# Designing a nanobody against a HicB-like antitoxin

A phenylalanine on one of the target's strands gives this site an aromatic landmark among many charged and polar residues. Nearby runs a helix that mixes small and hydrophobic side chains with aspartates. The target is a HicB-like antitoxin domain-containing protein from unclassified Acidobacteriota, and the binder is a nanobody (VHH). Nothing here is measured in a lab: structures and outcomes alike are computed predictions.

Target sequence: MGGARTMDYPVLLTPDDNNTIRVSFPDFPEAHTFGDTTDEALVRAKDALATVIDAYIKDRRPVPRPSTRTADHLVRLPALTCSKIQLYETMRVRKVRKSDLAKLLNWHLPQVDRLIDVHHDSRLDQIEAAFSAMGKRLIFSVEDFEADSIKRALQASTRAAKATPRSRRTVRGRKAGAASTR

Starting nanobody: EVQLQASGGGFVQPGGSLRLSCAASGYTVSDYDMGWFRQAPGKEREFVSAIVTGGGDRTYYADSVKGRFTISRDNSKNTVYLQMNSLRAEDTATYYCAPPTKKPHLIFGGVFDYWGQGTQVTVSS

This is the structural model for those sequences.
């Protein structure tokens, strides 16, 4: 049951001839991002997903649910982001306009805008109130997190960045640029 | 406001060449990753090529066009090009240049495609 509430989007990493990685998104086939390593590609994938979903919400389009296809990597969206997507989808399916929800809550319209803005740090009690106004109850669970999934993510990052040179390159670019060699 | 105008399409025989142009206004092409997508009737829009900032001339191609197409950028004209050589019937499609996103390293050609009409490329068999 825990997996049913997560927004774990598959991402495909394809090595390219120029020593880089192209990231594609089965659920957003029009989106692509790129990185020099698996670690960088996955960081950019998470950032890209947030940006793409924000665009879907702003264009009032259905947000594709994560597909169940086999993929080398899954990118998990934060719980707050998932709740905002679910709020938006509930409004869309029930044809509740932002103005309707604002009236139900006795709020101003910008407060509702912020609730479905995936980049805004909304309060949980406001999200719960919005779901309640539409006859929904937000349920949370906390589960043990498998060490192997964390290890797998770190090992994938380490193997792609096996590239101490990439970490070293980043360190040289940032740490050496302003300060001592320390 | 940001506007993209794709042009340069047309009718061409198999084996021929065309150069597509994507002229931008409202933003500077050198600041953003830029890309090309295409869509044939009845098919999903597919990635064709991208040129990525911050890595010199970092370019990316779909496997189906690799070796035949070349993406480039002319910053003085604020324009991105797609040189298409050795054209095949399966390259027949409407070609779109992707609008910039809030993330320069993201190419996203779906939700924002309303910035341009695309340009038709027809390769007759």
């Amino acid at each position: 049951m825990g997996g049913a509430r997560t927004m774990d989007y598959p991402v495909l990493l394809t090595p390219d001839d120029n020593n880089t990685i192209r990231v594609s998104f089965p659920d957003f086939p029009e989106a692509h991002t790129f990185g020099d390593t698996t670690d960088e590609a996955l960081v950019r994938a998470k950032d890209a997903l947030a940006t793409v979903i924000d665009a879907y919400i702003k264009d009032r389009r259905p947000v594709p649910r994560p597909s169940t296809r086999t993929a080398d990597h899954l990118v998990r969206l934060p719980a707050l982001t998932c709740s905002k997507i679910q709020l938006y989808e509930t409004m869309r399916v029930r044809k509740v306009r932002k103005s309707d929800l604002a009236k139900l809550l006795n709020w101003h319209l910008p407060q509702v805008d912020r609730l479905i803005d995936v980049h805004h740090d909304s309060r949980l009690d406001q999200i719960e109130a919005a779901f309640s106004a539409m006859g929904k109850r937000l349920i949370f669970s906390v589960e043990d997190f498998e060490a192997d999934s964390i290890k797998r993510a770190l090992q994938a990052s380490t193997r792609a960045a096996k590239a101490t040179p990439r970490s070293r390159r980043t360190v040289r670019g940032r740490k050496a640029g302003a300060a001592s060699t320390r | 406001e940001v506007q993209l105008q794709a042009s340069g399409g047309g009718f061409v025989q198999p084996g021929g060449s065309l150069r597509l142009s994507c002229a931008a206004s409202g933003y500077t092409v050198s600041d953003y990753d830029m890309g090309w997508f295409r869509q044939a009737p009845g098919k999903e829009r597919e990635f064709v090529s991208a040129i990525v900032t911050g890595g010199g001339d970092r370019t990316y191609y779909a496997d189906s066009v690799k070796g035949r197409f070349t993406i480039s950028r002319d910053n003085s004209k604020n324009t991105v090009y797609l040189q298409m050589n050795s054209l095949r019937a399966e390259d027949t499609a409407t070609y779109y240049c992707a609008p910039p996103t809030k993330k320069p390293h993201l190419i996203f050609g779906g939700v924002f495609d309303y910035w341009g009409q695309g340009t038709q490329v027809t390769v007759s068999s």

Numbering is sequential along each chain and follows no antibody scheme. Swaps are always in the binder, and each mutant is built on and compared with the reference, the best design so far.

In the starting model, binder Phe47, Ala50, Val52, Tyr60 and Ile107 gather around that landmark, target Phe34. The binder's CDR3 loop runs along target Glu30 to Thr33 and meets the helix carrying target Arg44 to Asp59.

## 1. F108R/G109K

F108R/G109K is strongly disfavored by the calculation. In the reference, CDR3 residue Phe108 lies against target Glu30, Ala31, Val52, Ala55 and Tyr56, while binder Gly109 makes a main-chain hydrogen bond with target Glu30. The mutant cannot be placed reliably, so its contacts are unknown. A charge in that mostly nonpolar patch is probably costly, as may be the loss of glycine's flexibility, but the effects cannot be separated.

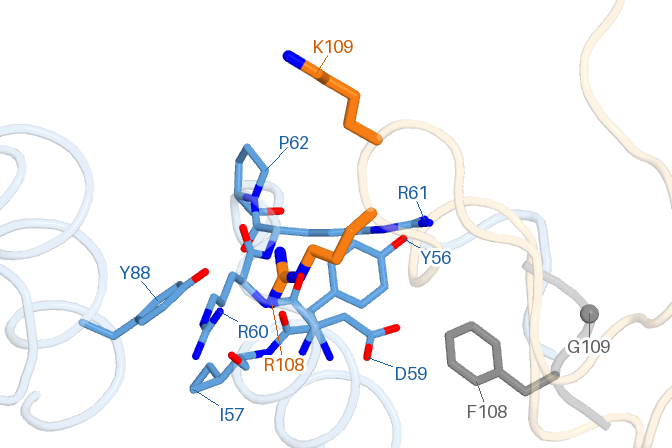
F108R/G109K laid onto the earlier pose near target Tyr56, Asp59 and Arg61, with old side chains gray, new ones orange and target residues blue. Throughout, dashed lines are the polar contacts of just the one model drawn; some don't hold up in repeat predictions, and the text doesn't count them.

## 2. A50L/F108M

Predicted binding is greatly reduced by A50L/F108M. Binder Ala50, in CDR2, rests against target Phe34, where leucine may be too bulky. Methionine keeps binder position 108 hydrophobic but replaces a flat ring with a flexible chain. No dependable complex emerges, and either swap could be responsible.

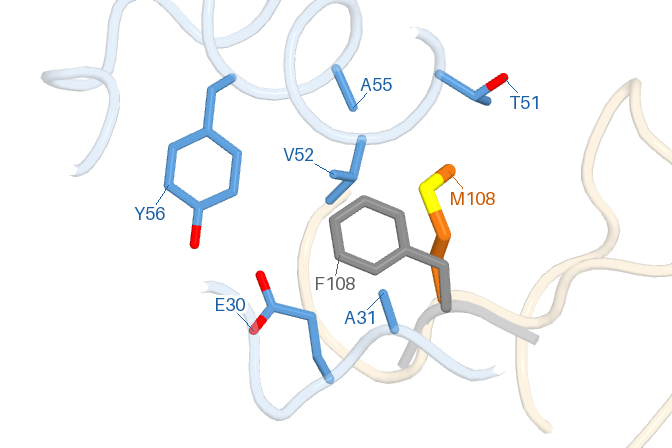
F108M beside target Glu30, Ala31, Val52, Ala55 and Tyr56.

## 3. I107T/G109L

The I107T/G109L mutant is predicted to bind far more weakly. CDR3 residues Ile107 and Gly109 hydrogen-bond, backbone to backbone, with target His32 and Glu30 respectively, and the isoleucine also touches target Phe34. Both new residues could in principle keep those bonds, yet the binding mode becomes uncertain. Lost hydrophobic surface or a changed loop shape might explain this.

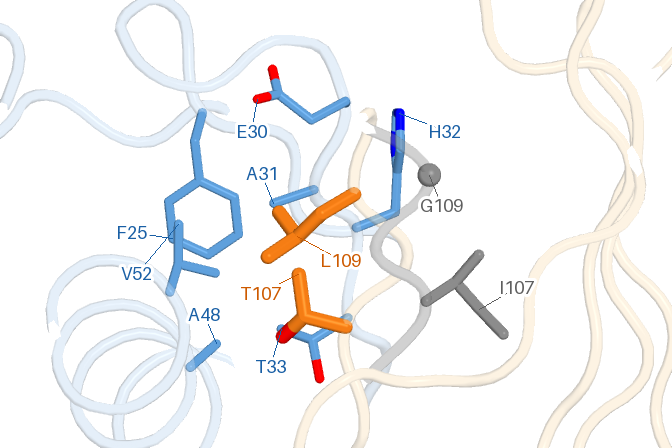
I107T/G109L laid onto the earlier pose, with target Glu30, Ala31, His32 and Thr33.

## 4. H105I/I107T

H105I/I107T is predicted to be highly deleterious. His105, in CDR3, has a backbone hydrogen bond with target Thr33 and leans on target Arg44. Isoleucine puts a branched hydrocarbon in this polar setting, while threonine makes binder position 107 smaller and more polar. The mutant has no trustworthy placement. I107T is shared with mutant 3, but it is paired both times and cannot take the blame alone.

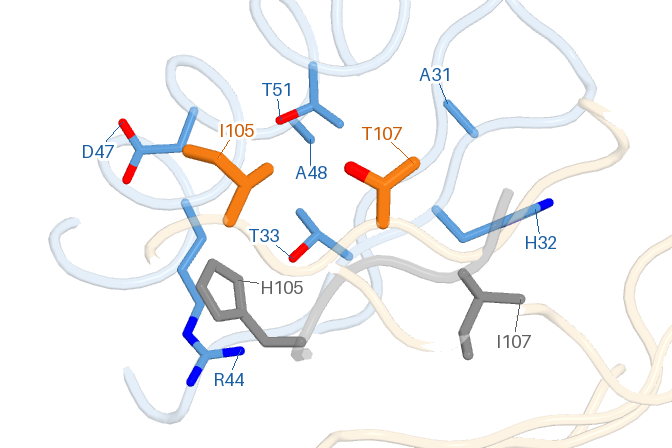
H105I/I107T near target His32, Thr33, Arg44 and Asp47.

## 5. G110P

The calculation disfavors G110P. Gly110, in CDR3, only grazes target Glu30 and Arg61, yet with proline there the complex is no longer well defined. Such light contacts do not explain the result. Proline restricts the backbone and has no amide hydrogen, so it may prevent a conformation that the loop needs.

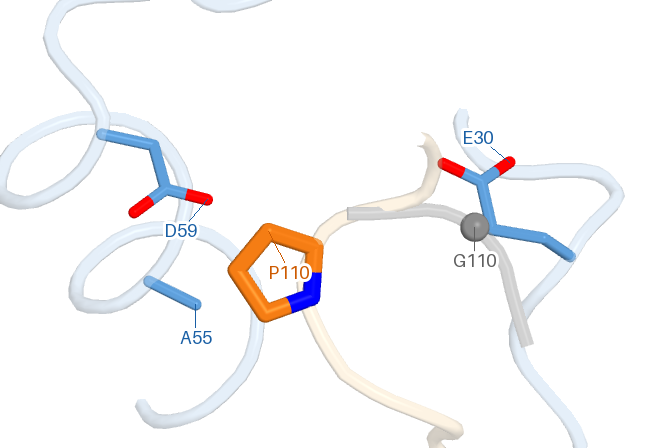
G110P laid onto the earlier pose, near target Glu30, Ala55 and Asp59.

## 6. L106F/F108L

With L106F/F108L, predicted binding is reduced. In the reference, CDR3 residue Leu106 sits against target Ala48 and Thr51 on the helix, and binder Phe108 covers the patch around target Val52. Exchanging them preserves the loop's composition but leaves no reliable pose. The inference is that the placement of bulk matters, beyond overall hydrophobicity.

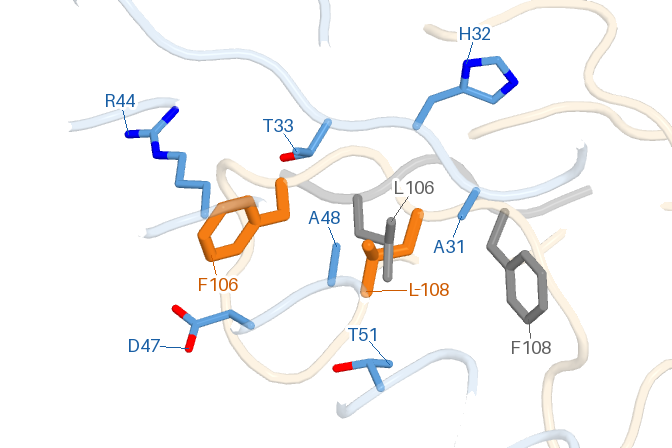
L106F/F108L with target Ala31, His32, Ala48 and Thr51.

## 7. F108M/V111D

F108M/V111D is disfavored by a wide margin in the calculation. The binder again loses the ring at position 108, and CDR3 residue Val111, which touches target Asp59, becomes an acid itself. Repulsion between the aspartates could add to poorer hydrophobic contact, though the model is too uncertain to show either. The starting design is still the reference.

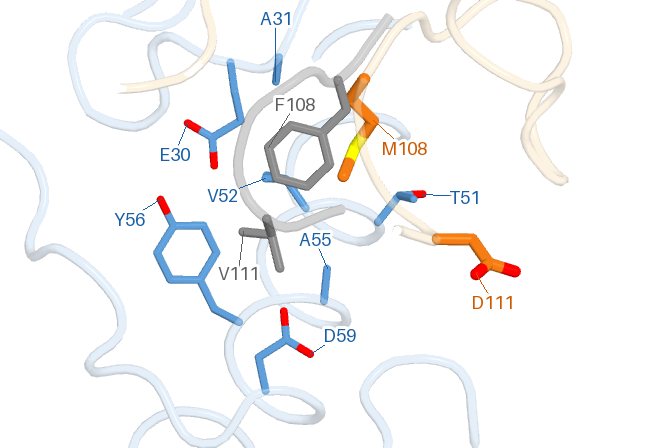
F108M/V111D with target Val52, Ala55, Tyr56 and Asp59.

## 8. F112R/Y114R

The F112R/Y114R mutant is predicted to bind more tightly. Neither original aromatic residue, late in CDR3, has a persistent contact with the target. The new Arg112 lies against target Asp59 and forms a salt bridge with it, while binder Arg114 makes no lasting contact. Elsewhere, binder Thr59 loses a backbone hydrogen bond with target Asn18.

The salt bridge is the likeliest source of the gain, although neither swap is tested alone. Both are carried into the new reference.

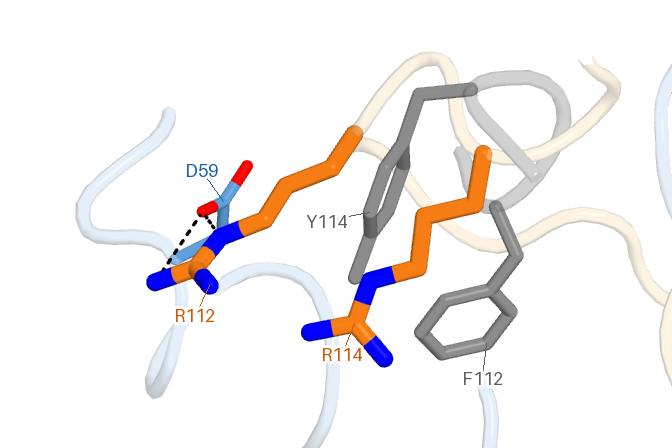
F112R/Y114R beside target Asp59, with the old binder laid onto the new pose.

## 9. D113G

D113G is predicted to be neutral. Neither aspartate nor glycine at this CDR3 position engages the target consistently. Neighboring binder Arg114 gains a salt bridge with target Asp59, so an added ion pair does not necessarily improve the prediction. The swap is not kept.

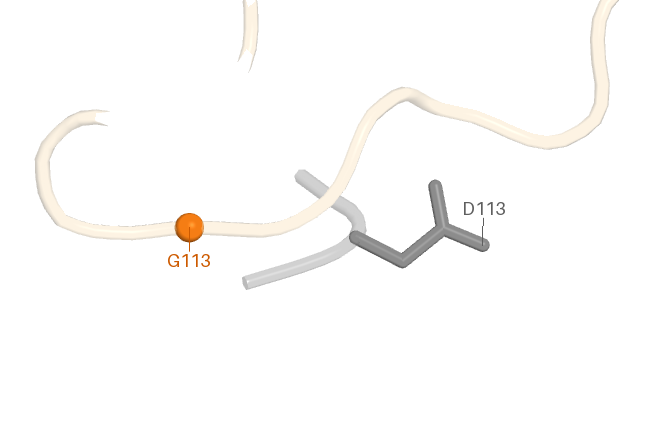
D113G with the old binder laid onto the new pose and no target residue close enough to be drawn.

## 10. L106V

Predicted binding is improved by L106V. Valine touches target Ala48 and Thr51 just as leucine does, but is a carbon shorter. Around it, binder Lys102 gains contact with target His119 and binder His105 with target Asp47, while binder Ile107 loses contact with target Phe34. The compact side chain may let CDR3 settle more comfortably against the helix. Val106 joins the reference.

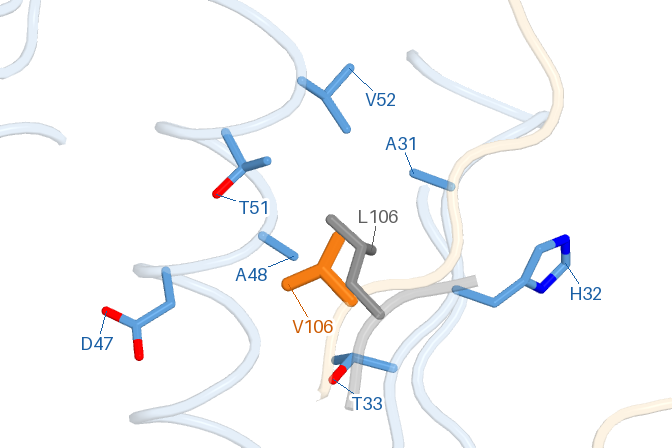
L106V among target Asp47, Ala48, Thr51 and Val52.

## 11. F108W

F108W is predicted to be deleterious. Tryptophan keeps the phenylalanine's contacts with target Glu30, Ala31, Val52 and Ala55 but loses target Tyr56. Binder Ile107 regains target Phe34, while binder Arg58 loses its contact with target Thr20 and binder Tyr60 its hydrogen bond to the same residue. The larger ring seems to fit less well and to shift the binder, so aromatic character alone appears insufficient.

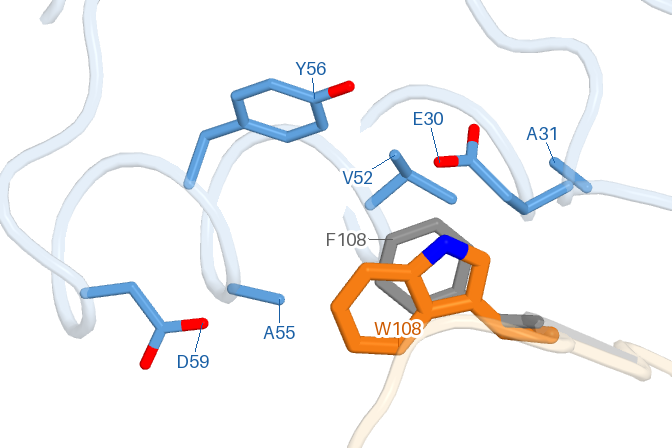
F108W with target Glu30, Ala31, Val52, Ala55 and Tyr56.

## 12. V106E

The calculation strongly disfavors V106E. Binder Val106 offers a small nonpolar surface to target Ala48 and Thr51, whereas the glutamate mutant cannot be positioned with confidence. A carboxylate here would probably have to shed water, and it would sit near target Asp47. Both costs fit the preference for valine over leucine in suggesting a snug, nonpolar spot.

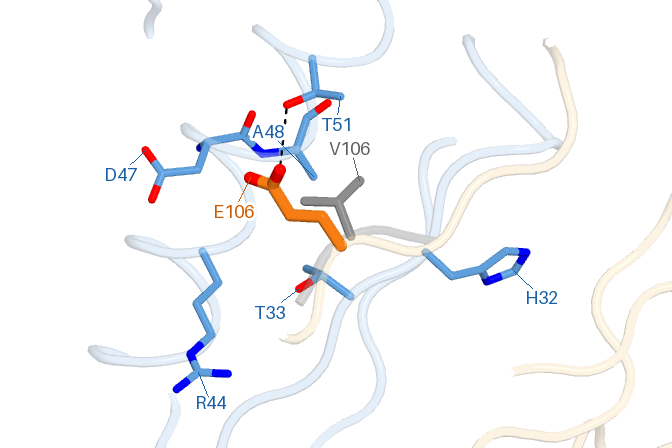
V106E near target Arg44, Asp47, Ala48 and Thr51.

## 13. H105P

Predicted binding falls sharply with H105P. In the current reference, binder His105 has a backbone hydrogen bond with target Thr33, touches target Arg44 and Asp47, and hydrogen-bonds to that aspartate. The mutant yields no credible complex. Proline has no polar side chain and also constrains the loop, and either change could underlie the loss.

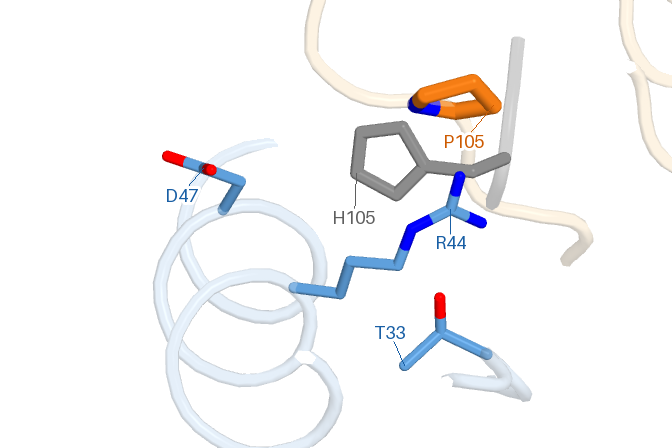
H105P beside target Thr33, Arg44 and Asp47.

## 14. V111K

V111K leaves predicted binding essentially unchanged. Binder Val111 now only brushes target Ala55 and Asp59. Lysine likewise skims Asp59 without forming a salt bridge, and binder Phe108 loses contact with target Ala31. Merely placing a positive charge near an acid seems to earn nothing here, and the reference keeps valine.

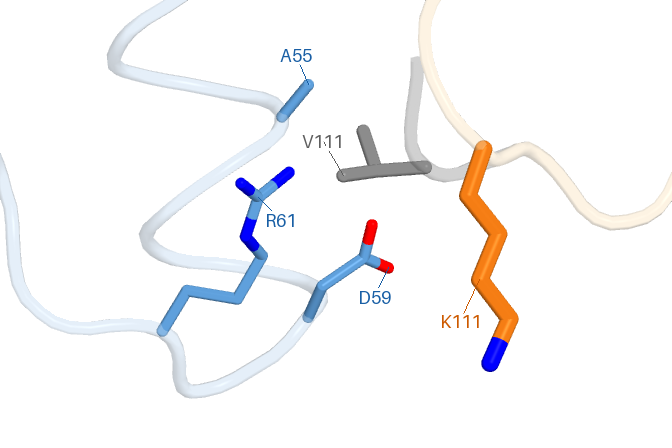
V111K near target Ala55, Asp59 and Arg61.

## 15. V52T

V52T is strongly favored by the calculation. Binder Val52, in CDR2, rests on target Phe34, whereas threonine, similar in shape but bearing a hydroxyl, hardly reaches it. The new contacts arise in the binder's framework. There Tyr60 gains contact with target Arg22 while losing close contact with target Thr20, Tyr61 forms a backbone hydrogen bond with target Arg22, and Lys66 forms a salt bridge with target Asp17.

Threonine's own contacts do not explain the gain. Looser contact with target Phe34 may allow the framework to seat better. This mutant becomes the reference.

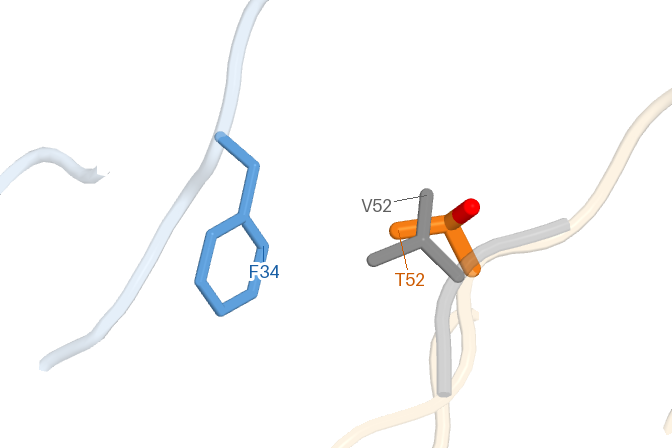
V52T next to target Phe34.

## 16. D33E

The D33E mutant is predicted to bind much more weakly. Binder Asp33, in CDR1, has only a glancing contact with target Phe34, while the longer glutamate reaches target Arg44 and forms a salt bridge. Binder Asp63 also pairs with target Arg22, and binder Phe47 gains contact with target Phe34. However, binder Tyr60 gives up target Asp16, Asn18 and Arg22 as it moves back against target Thr20. The new ion pairs appear to come at the expense of the framework's fit. The swap is dropped.

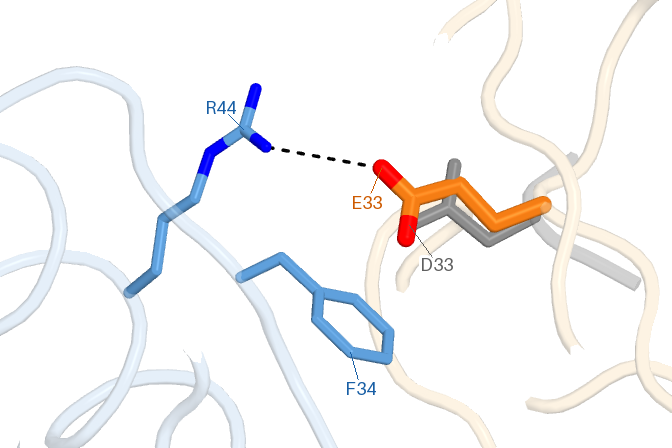
D33E with target Phe34 and Arg44.

## 17. V106L/F108L

V106L/F108L brings a large reduction in predicted binding. Binder Leu106 keeps target Ala48 and Thr51. Binder Leu108 keeps target Glu30, Ala31 and Val52 but, unlike phenylalanine, does not reach target Ala55 or Tyr56.

The framework shifts too. Binder Tyr60 trades target Asn18 and Arg22 for Thr20, and binder Tyr61 loses its hydrogen bond with target Arg22. Binder Phe47 meets target Phe34, and binder Lys66 pairs with target Asp16. Both swaps plausibly contribute, since one reverses the gain of mutant 10 and the other leaves part of the hydrophobic patch uncovered. Neither is kept.

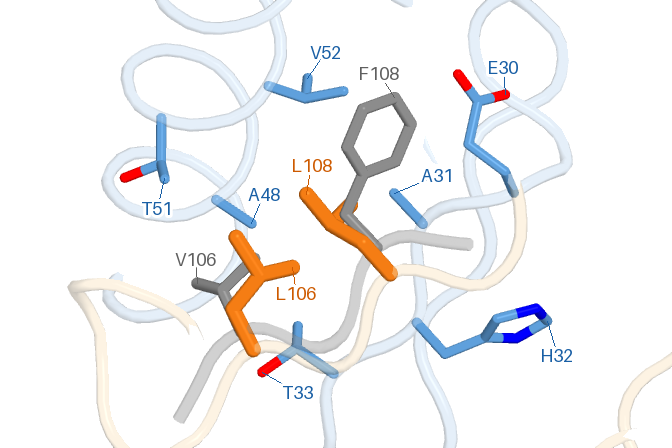
V106L/F108L with target Glu30, Ala31, Ala48, Thr51 and Val52.

## The best design

Mutant 15 is the best overall, carrying V52T/L106V/F112R/Y114R. It is predicted to bind far more tightly than the starting nanobody, and its interface is modelled with confidence.

Final nanobody: EVQLQASGGGFVQPGGSLRLSCAASGYTVSDYDMGWFRQAPGKEREFVSAITTGGGDRTYYADSVKGRFTISRDNSKNTVYLQMNSLRAEDTATYYCAPPTKKPHVIFGGVRDRWGQGTQVTVSS

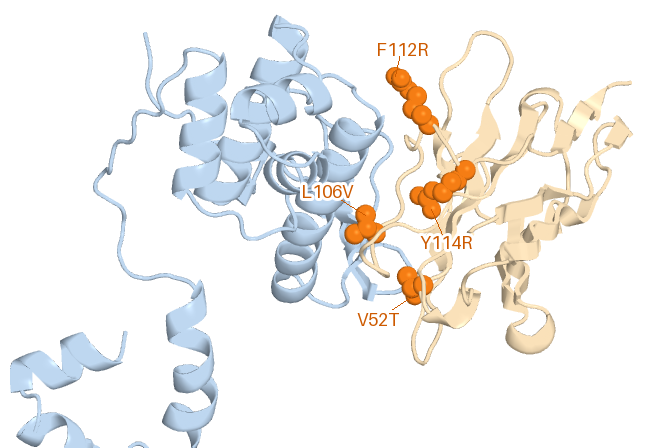
The whole final complex, with the target pale blue, the binder pale orange and the side chains that differ from the start as orange spheres.

## What the predictions favor for this target

The predictions favor a CDR3 whose backbone bonds to target Glu30 and His32 through binder positions 109 and 107, with side chains sized to the neighboring helix. Binder position 108 does best with phenylalanine, which spans the patch from target Ala31 to Tyr56. Tryptophan is worse there, as is every mutant carrying leucine, methionine or arginine, though those all include a second swap. Position 106 prefers a small hydrophobe, valine, against target Ala48 and Thr51, and position 105 suits histidine beside target Arg44 and Asp47. Ile107 and Gly109 are prudent to keep, although neither is changed alone.

Arginines at binder positions 112 and 114 are favored as a pair, with Arg112 meeting target Asp59. Near target Phe34, threonine is preferred to valine at binder position 52. That preference goes with a framework arrangement in which binder Tyr60 and Tyr61 engage target Arg22 and binder Lys66 pairs with target Asp17.

The calculations argue against proline at binder positions 105 and 110, glutamate at 106 and lengthening the acid at 33. Extra salt bridges are not reliably rewarded, especially when they come with a shift in the framework's contacts.